Designing a minibinder for the FMN reductase RutF

Target, FMN reductase (NADH) RutF from Pseudomonadota: MAMAAGPSSYLRAEEALATFRNAMRRLAGHVHVVTTCLNGERGGLTATAVCSLTAQPPRILACINLSGRSYRMIAESRVMAVNVLGTEHEALARRFATASGADPFDGGERWTQAATGAPLLELAQASFDCTVDQMLMTGTHAIVIGEIRHISHRDTGTPLLYVNGEFRGAGPLDLPFAASASEQASR

Starting binder: MLYVELYEYKYKDDDGNTYYIVVIIYYDDDGGWLLIVYVYRENDDGELILVSNAAAYDDELNNDDR

Predicted structure:
């Protein structure tokens, strides 16, 4: 048998997973805050695992960590809003990602409501006000399928992304010798 | 030891289109996790077309302590 060519030819299970996880962190994820309400109390969490499911009717999917209080609130209330964040919402995203004891809703942003009562971020890039259609259980997360009852969006702003553990913005692709003009032309 | 969980769910929309939600969760020895969700739609030829996906990995952003 020929000797192995080296680590790139053979990866142990632990090394393969670590390599795979590190590679997956290079994929950009759009940052959201998923919110809910239960008995007059608001809750929410920051999330990246959000994607579309169906268009007819319109449904969205969010993967919600089972270990948090927000999962339990969503499971009981049966409502959730998915708030797609822009770069101006980096501080908000951090507040909803940490357990600090402070109310994460108290950051100066305006929150409204529509069909379900779930908090909608007024200046979100987009918001999806949902009733929970189904929850599919896994070992770490509930896959929450939301039937969208109200949608809003903005035509301006810059999406907030999460890449390799860091927040990033997305901007227009620059042309040579046009960086200043691109910055001035950004909305 | 590392291990993998795989979940597959079948789902139909109101137009009769069939979707598959595939969830893969990788676990490491430290209790860390990586979750990937894929949504496929079955076309008229029975082929599965990837229509959306998302991922979350075990770090500060995805640990909901609230």
């Amino acid at each position: 048998m020929a000797m192995a060519a080296g680590p790139s030819s053979y990866l142990r299970a632990e090394e393969a997973l670590a390599t795979f996880r590190n590679a997956m962190r290079r994929l950009a994820g759009h940052v959201h805050v998923v919110t809910t309400c239960l008995n007059g109390e608001r809750g929410g969490l920051t999330a990246t695992a959000v994607c579309s499911l169906t268009a007819q009717p319109p449904r969205i999917l969010a993967c919600i960590n089972l270990s948090g209080r927000s999962y339990r609130m969503i499971a009981e209330s049966r409502v959730m809003a998915v708030n797609v964040l822009g770069t101006e919402h980096e501080a908000l995203a951090r507040r909803f990602a940490t357990a600090s004891g402070a109310d994460p809703f108290d950051g100066g942003e305006r929150w409204t409501q529509a069909a379900t009562g779930a908090p909608l971020l007024e200046l979100a890039q987009a918001s999806f006000d949902c009733t929970v259609d189904q929850m599919l259980m896994t070992g770490t997360h509930a896959i929450v399928i939301g039937e969208i009852r109200h949608i809003s969006h903005r035509d301006t702003g810059t999406p907030l992304l999460y890449v390799n553990g860091e927040f990033r913005g997305a901007g227009p692709l620059d042309l040579p010798f046009a960086a200043s003009a691109s910055e001035q032309a950004s909305r | 030891m590392l291990y993998v969980e795989l979940y597959e769910y079948k789902y139909k929309d109101d137009d009769g289109n069939t979707y598959y939600i595939v969830v893969i969760i990788y676990y490491d020895d430290d209790g860390g996790w990586l979750l990937i969700v894929y949504v496929y739609r079955e076309n008229d030829d029975g082929e599965l077309i990837l229509v959306s996906n998302a991922a979350a990995y075990d770090d500060e952003l995805n640990n909901d302590d609230r």

All structures and binding effects described here come from computation rather than experiment.

1. What does p.Tyr7Leu + p.Leu35Tyr + p.Ala54Arg do to the starting binder? Its Tyr7 touches target Thr138 and hydrogen-bonds to the Gly139 backbone, its Leu35 meets target Cys63 and His141, and its Ala54 lies against target Ala49, Val50 and Cys51.

Prediction: Modelled affinity decreases, so the start remains the baseline. Tyr35 and Arg54 hydrogen-bond to target His141 and Val50, respectively, but the binder shifts and its positions 7, 9 and 14 lose bonds to the target backbone. The two larger side chains may push it out of register.

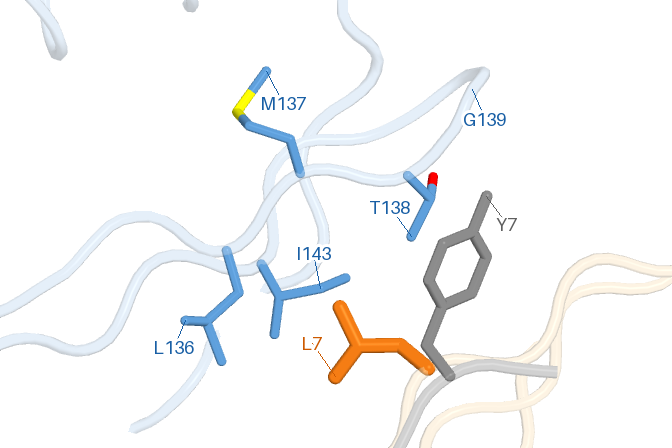
The p.Tyr7Leu site, old side chain gray and new orange, with target residues including Leu136, Thr138 and Gly139 in blue. Each close-up shows one of several predicted models, with close polar atoms joined by dashes; the text follows the consensus of the predictions, so the two can differ.

2. How does p.Asp13Leu + p.Ile25His + p.Tyr27Thr fare? The original residues touch target Thr54, Thr138 and Thr140, respectively.

Prediction: Computed affinity decreases, and the mutations are dropped. Leu13 still meets target Thr54 and His25 hydrogen-bonds to target Thr140, but Thr27 finds no lasting partner. Binder Asp14 also releases target Gln56 and Pro57, which may contribute to the loss.

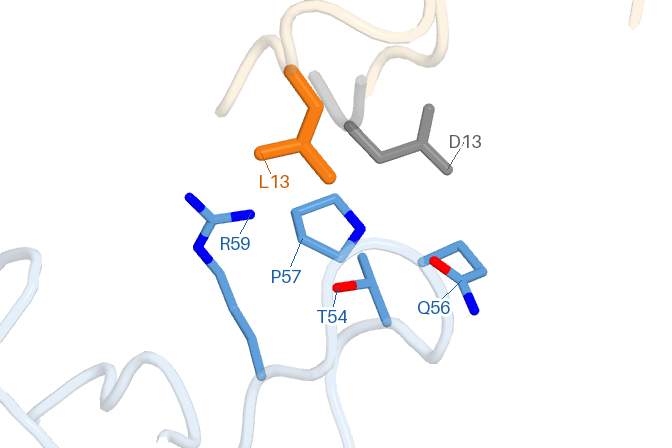
The p.Asp13Leu site with target Thr54, Gln56, Pro57 and Arg59.

3. What follows from p.Lys12Tyr + p.Ala55Asn? Binder Lys12 has no stable contact, while Ala55 hydrogen-bonds through its backbone to target Thr48.

Prediction: Expected affinity increases, making this the baseline. Tyr12 only grazes target Arg59, Asn55 keeps the backbone bond, and binder Tyr57 gains a hydrogen bond to the backbone of target Gly165. That bond may help, but neither mutation can be credited alone.

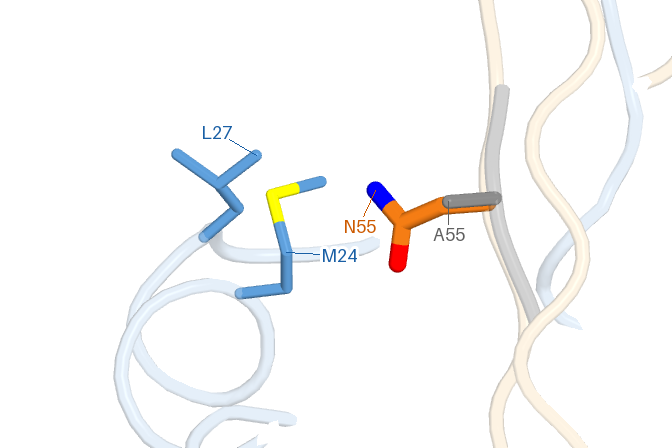
The p.Ala55Asn site with target Met24 and Leu27.

4. What happens with p.Gly32Trp, at a position in the binder's third strand that makes no lasting contact?

Prediction: The design's modelled affinity increases, and Trp32 joins the baseline. Its ring rests against target Thr140 and His141, and the binder shifts, moving its Trp33 from target His141 to Phe20 and Arg21. The benefit may come from added buried surface, the repositioning, or the removal of a flexible glycine from a strand.

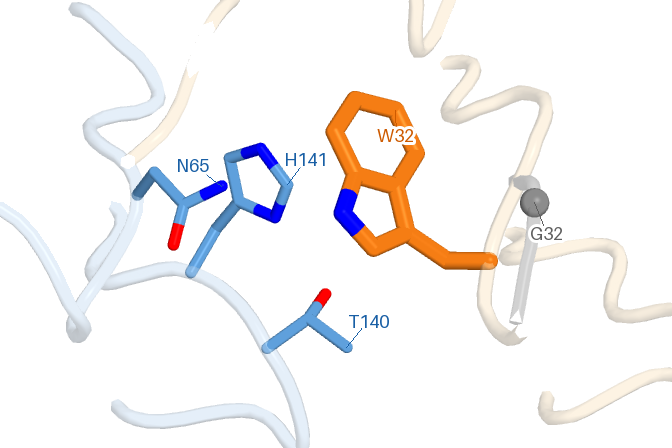
The p.Gly32Trp site with target Asn65, Thr140 and His141, the old binder overlaid on the new pose.

5. How does p.Tyr57Arg compare? In the binder's fourth strand, Tyr57 lies against target Met24 and Arg25 and hydrogen-bonds to the Met24 backbone.

Prediction: Computed affinity is about the same, and the baseline stands. Arg57 keeps the hydrogen bond and the contact with target Arg25, suggesting that either long hydrogen-bond donor can serve.

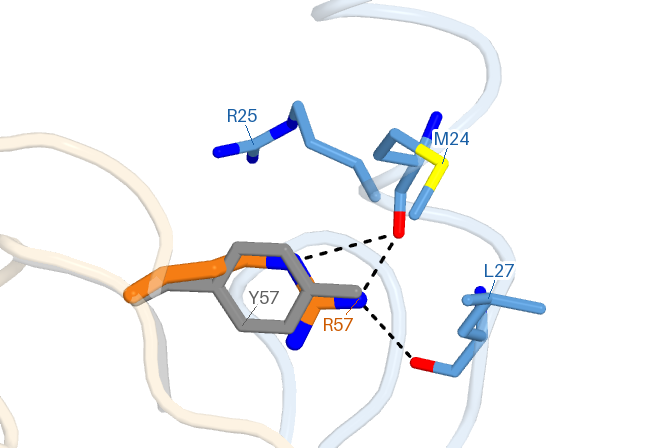
The p.Tyr57Arg site with target Met24, Arg25 and Leu27.

6. What about p.Asp14Gln + p.Ala56Val? Binder loop residue Asp14 pairs backbone to backbone with target Gln56 and touches Pro57, while binder Ala56 brushes target Thr48 and Ala49.

Prediction: Little changes in expected affinity, and neither mutation is kept. Gln14 preserves the backbone bond, which needs no particular side chain, and Val56 settles against target Ala49. Binder Arg66 loses hydrogen bonds, possibly offsetting the added packing.

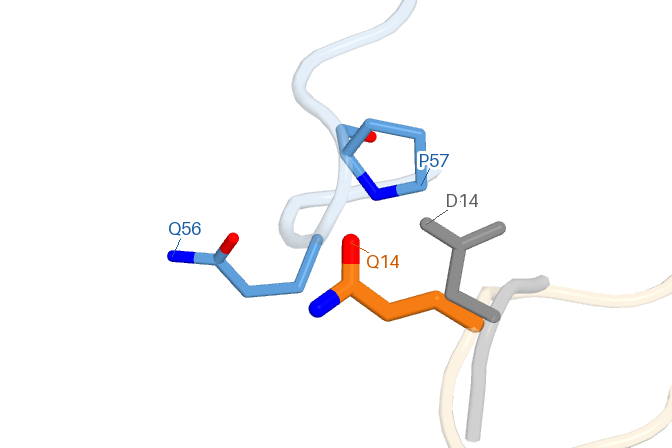
The p.Asp14Gln site with target Gln56 and Pro57.

7. What does the charge reversal p.Asp65Arg do? Near the binder's C-terminus, Asp65 touches target Ala99.

Prediction: Modelled affinity holds steady, and Asp65 stays. Arg65 only skims target Arg69 and Ala99, so charge probably matters little here.

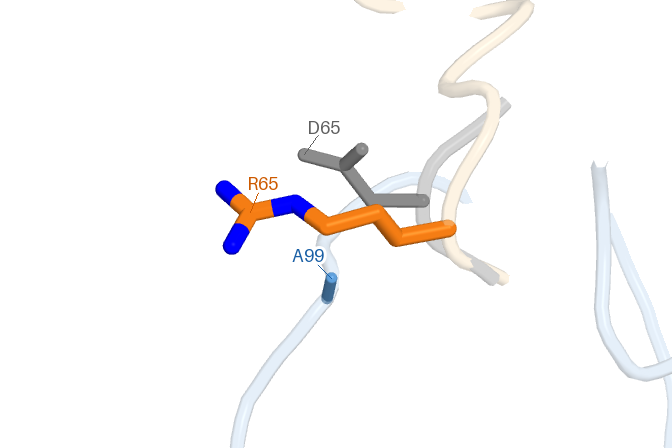
The p.Asp65Arg site with target Ala99.

8. What comes of p.Met1Ile? The binder's first residue has no persistent target contact.

Prediction: Computed affinity is essentially unchanged, and the baseline stands. Ile1 finds no partner either, which likely explains the indifference.

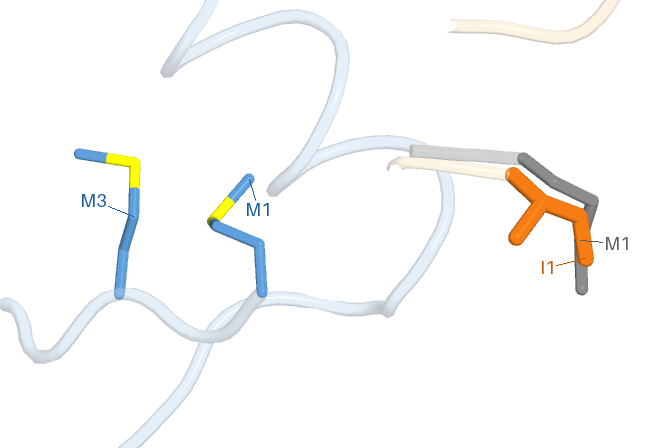
The binder's p.Met1Ile site with the target's own Met1 and Met3.

9. How does p.Glu5Asp + p.Asp13Phe + p.Val39Gln perform? Binder Glu5 grazes target Gly139, Asp13 touches target Thr54, and Val39 rests on target Leu53.

Prediction: Expected affinity decreases sharply, and the design is discarded. Asp5 makes no stable contact. Phe13 covers target Leu53, Thr54 and Arg59, apparently displacing binder Tyr11, while Gln39 hydrogen-bonds to the backbone of target Ser52 and still meets Leu53. Crowding by the ring or a polar amide on a hydrophobic patch could be responsible.

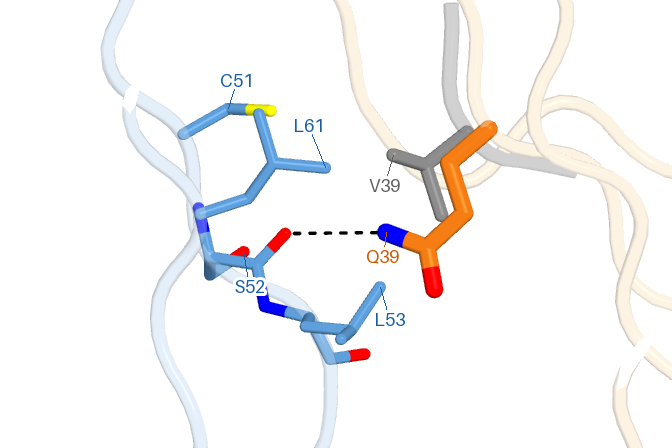
The p.Val39Gln site with target Cys51, Ser52, Leu53 and Leu61.

10. What is the effect of p.Glu8Ile + p.Tyr9Phe + p.Glu60Leu? Binder Glu8 has no regular partner, Tyr9 touches target Leu136 and hydrogen-bonds to the Met137 backbone, and Glu60 brushes target Ala97.

Prediction: Modelled affinity stays level, so the baseline is retained. Ile8 remains out of contact. Phe9 lacks the bonding hydroxyl but meets target Leu136 and Thr138, and Leu60 reaches target Thr46 and Tyr162. Binder Trp32 switches to target Phe20 and Arg21. Gains and losses may cancel.

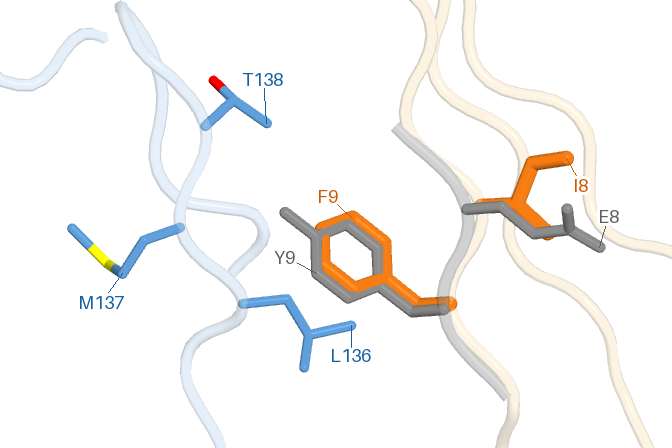
The p.Glu8Ile + p.Tyr9Phe sites with target Leu136, Met137 and Thr138.

11. Where does p.Tyr11Ala + p.Ile21Leu + p.Ile25Leu lead? Binder Tyr11 contacts target Leu53, Thr54, Arg59 and Ile145, hydrogen-bonding to Arg59 and Asp133. Binder Ile21 touches target Leu53 and Leu61, and Ile25 touches target Thr138.

Prediction: Computed affinity hardly moves, and nothing is carried forward. Ala11 and Leu25 make only glancing contacts, while Leu21 keeps target Leu53. The backbone of binder Tyr12 gains a hydrogen bond to target Arg59, perhaps compensating. Despite its many contacts, Tyr11 appears replaceable.

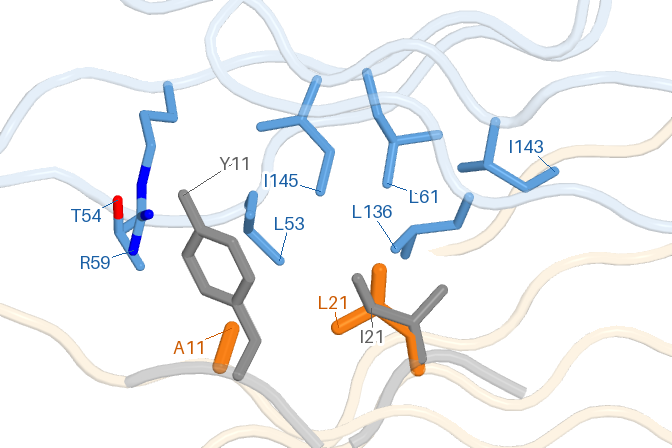
The p.Tyr11Ala + p.Ile21Leu sites with target residues including Leu53, Arg59, Leu61 and Ile145.

12. What results from p.Glu60Lys? This binder loop glutamate lightly touches target Ala97.

Prediction: Expected affinity remains similar, and Glu60 stays. Lys60 is just as peripheral, which probably explains why either charge is tolerated. Binder Asp14 trades its backbone bond with target Gln56 for a salt bridge to target Arg59.

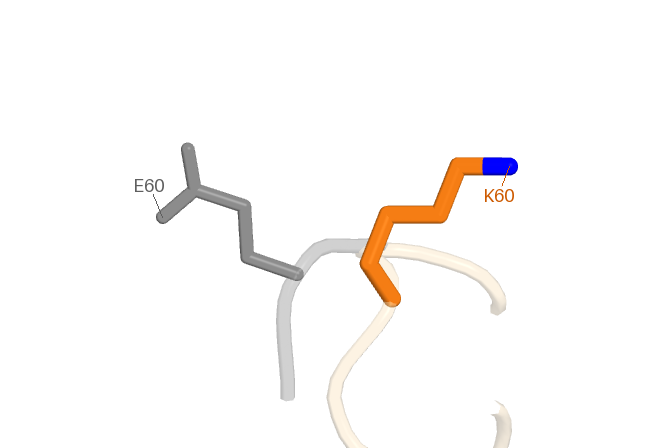
The p.Glu60Lys site, with no target residue near enough to draw.

13. How does p.Tyr11Val + p.Tyr26Phe + p.Tyr57Arg turn out? Binder Tyr11 occupies the patch around target Leu53 and Arg59, Tyr26 touches target Phe20, and Tyr57 meets target Met24 and Arg25.

Prediction: Modelled affinity increases, and all three enter the baseline. Val11 contacts target Leu53, Phe26 keeps target Phe20, and Arg57 lies along target Arg25 and hydrogen-bonds to the Leu27 backbone. The backbone of binder Tyr12 bonds to target Arg59, while binder Leu2 and Trp32 gather on target Phe20. A small residue at position 11 may permit that backbone bond, as in design 11. Arg57 alone is neutral in design 5, and no single mutation can claim the gain.

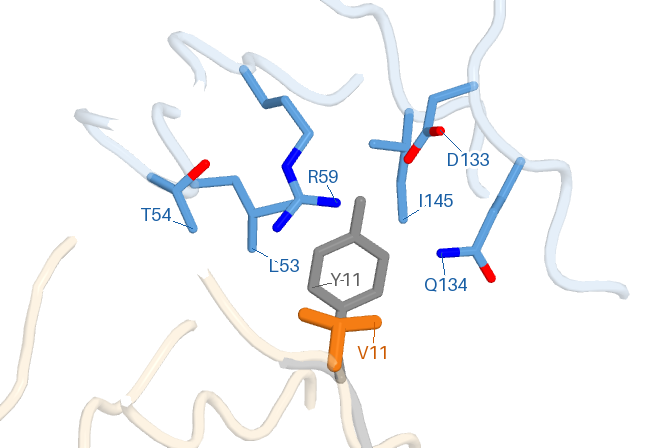
The p.Tyr11Val site with target residues including Leu53, Arg59 and Asp133.

14. What does p.Val11Tyr + p.Tyr12Lys + p.Arg57Tyr do by restoring three starting residues? In the baseline, Val11 touches target Leu53, Tyr12 bonds to target Arg59, and Arg57 engages target Arg25 and Leu27.

Prediction: Computed affinity decreases, so the baseline holds. Tyr11 recovers its contacts, Tyr57 hydrogen-bonds to the backbones of target Asn164 and Gly165, and binder Asp59 gains a salt bridge to target Arg25, but Lys12 has no stable partner. Losing the backbone bond at position 12 and the bond from binder Asn55 to target Ala28 may matter, though the contacts do not clearly explain the result.

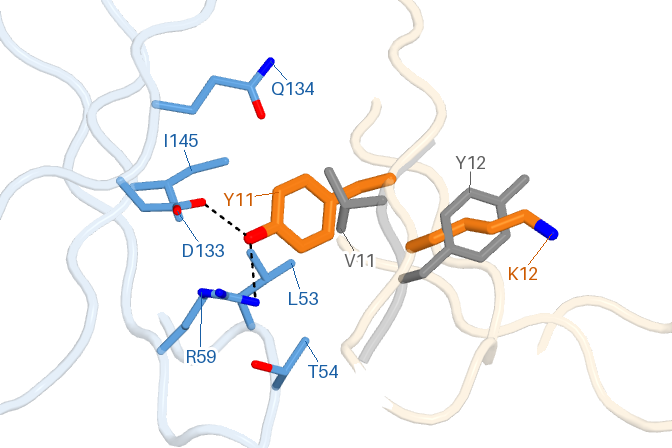
The p.Val11Tyr + p.Tyr12Lys sites with target residues including Leu53, Arg59 and Asp133.

15. What happens with p.Asp64Leu + p.Asp65Glu? Binder Asp64 hydrogen-bonds to target Asn65 and Ser67, and binder Asp65 touches target Ala99.

Prediction: There is no clear change in expected affinity, and neither mutation is adopted. Leu64 rests on target Ala97, while Glu65 skims target Ser67 and Ala99. Nonpolar packing may make up for the lost hydrogen bonds.

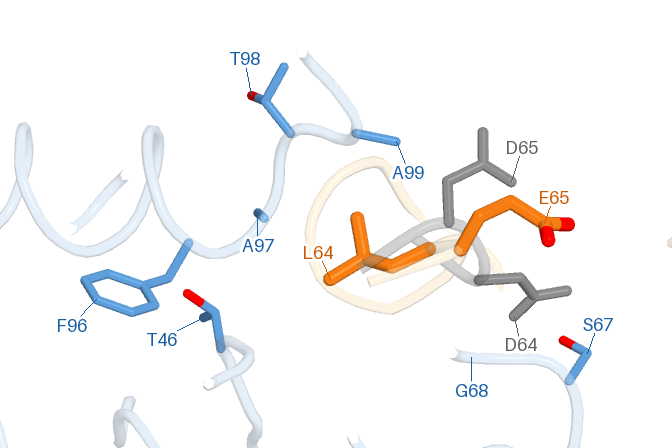
The p.Asp64Leu + p.Asp65Glu sites with target residues including Ser67, Ala97 and Ala99.

The best overall is design 13, with a large increase in predicted affinity over the start and a confidently modelled interface. It carries p.Tyr11Val + p.Lys12Tyr + p.Tyr26Phe + p.Gly32Trp + p.Ala55Asn + p.Tyr57Arg.

Final binder: MLYVELYEYKVYDDDGNTYYIVVIIFYDDDGWWLLIVYVYRENDDGELILVSNANARDDELNNDDR

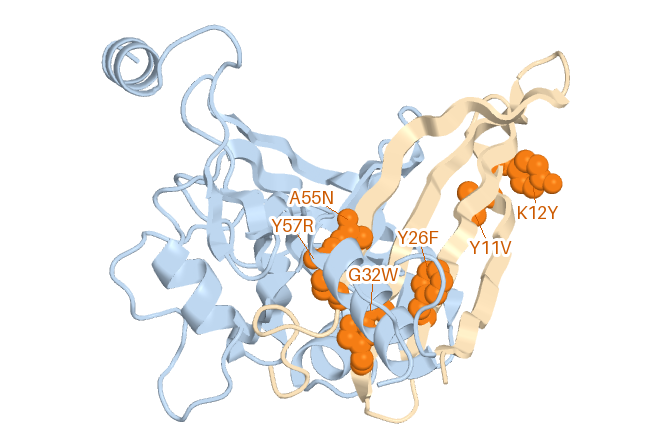
The final complex, target pale blue and binder pale orange, with side chains that differ from the start as orange spheres.

What does RutF want from a binder?

The predictions favor a hydrophobic strand surface, with binder Val11, Ile21, Val23, Leu35, Val37 and Val39 covering target Leu53, Leu61, Cys63 and Ile143. A second nonpolar cluster, binder Leu2, Phe26 and Trp32, meets Phe20 on a target helix. Tryptophan at position 32 is the only mutation shown to raise predicted affinity alone, although its partners vary between models.

Around these patches, the models favor hydrogen bonds involving the backbone. Binder Tyr7, Tyr9, Ser52, Asn55, Arg57 and Arg66 offer polar side chains to the target's main chain, while binder positions 12 and 14 bond through their own backbones. A small residue at binder position 11 accompanies the bond from Tyr12, and binder positions 1, 60 and 65 tolerate the substitutions tried.

The predictions argue against bulky polar replacements at binder positions 35, 39 and 54, large hydrophobic residues at 13, and removing the tyrosines at 7 and 27. Each of these cautions is tentative, because it comes from mutations made together.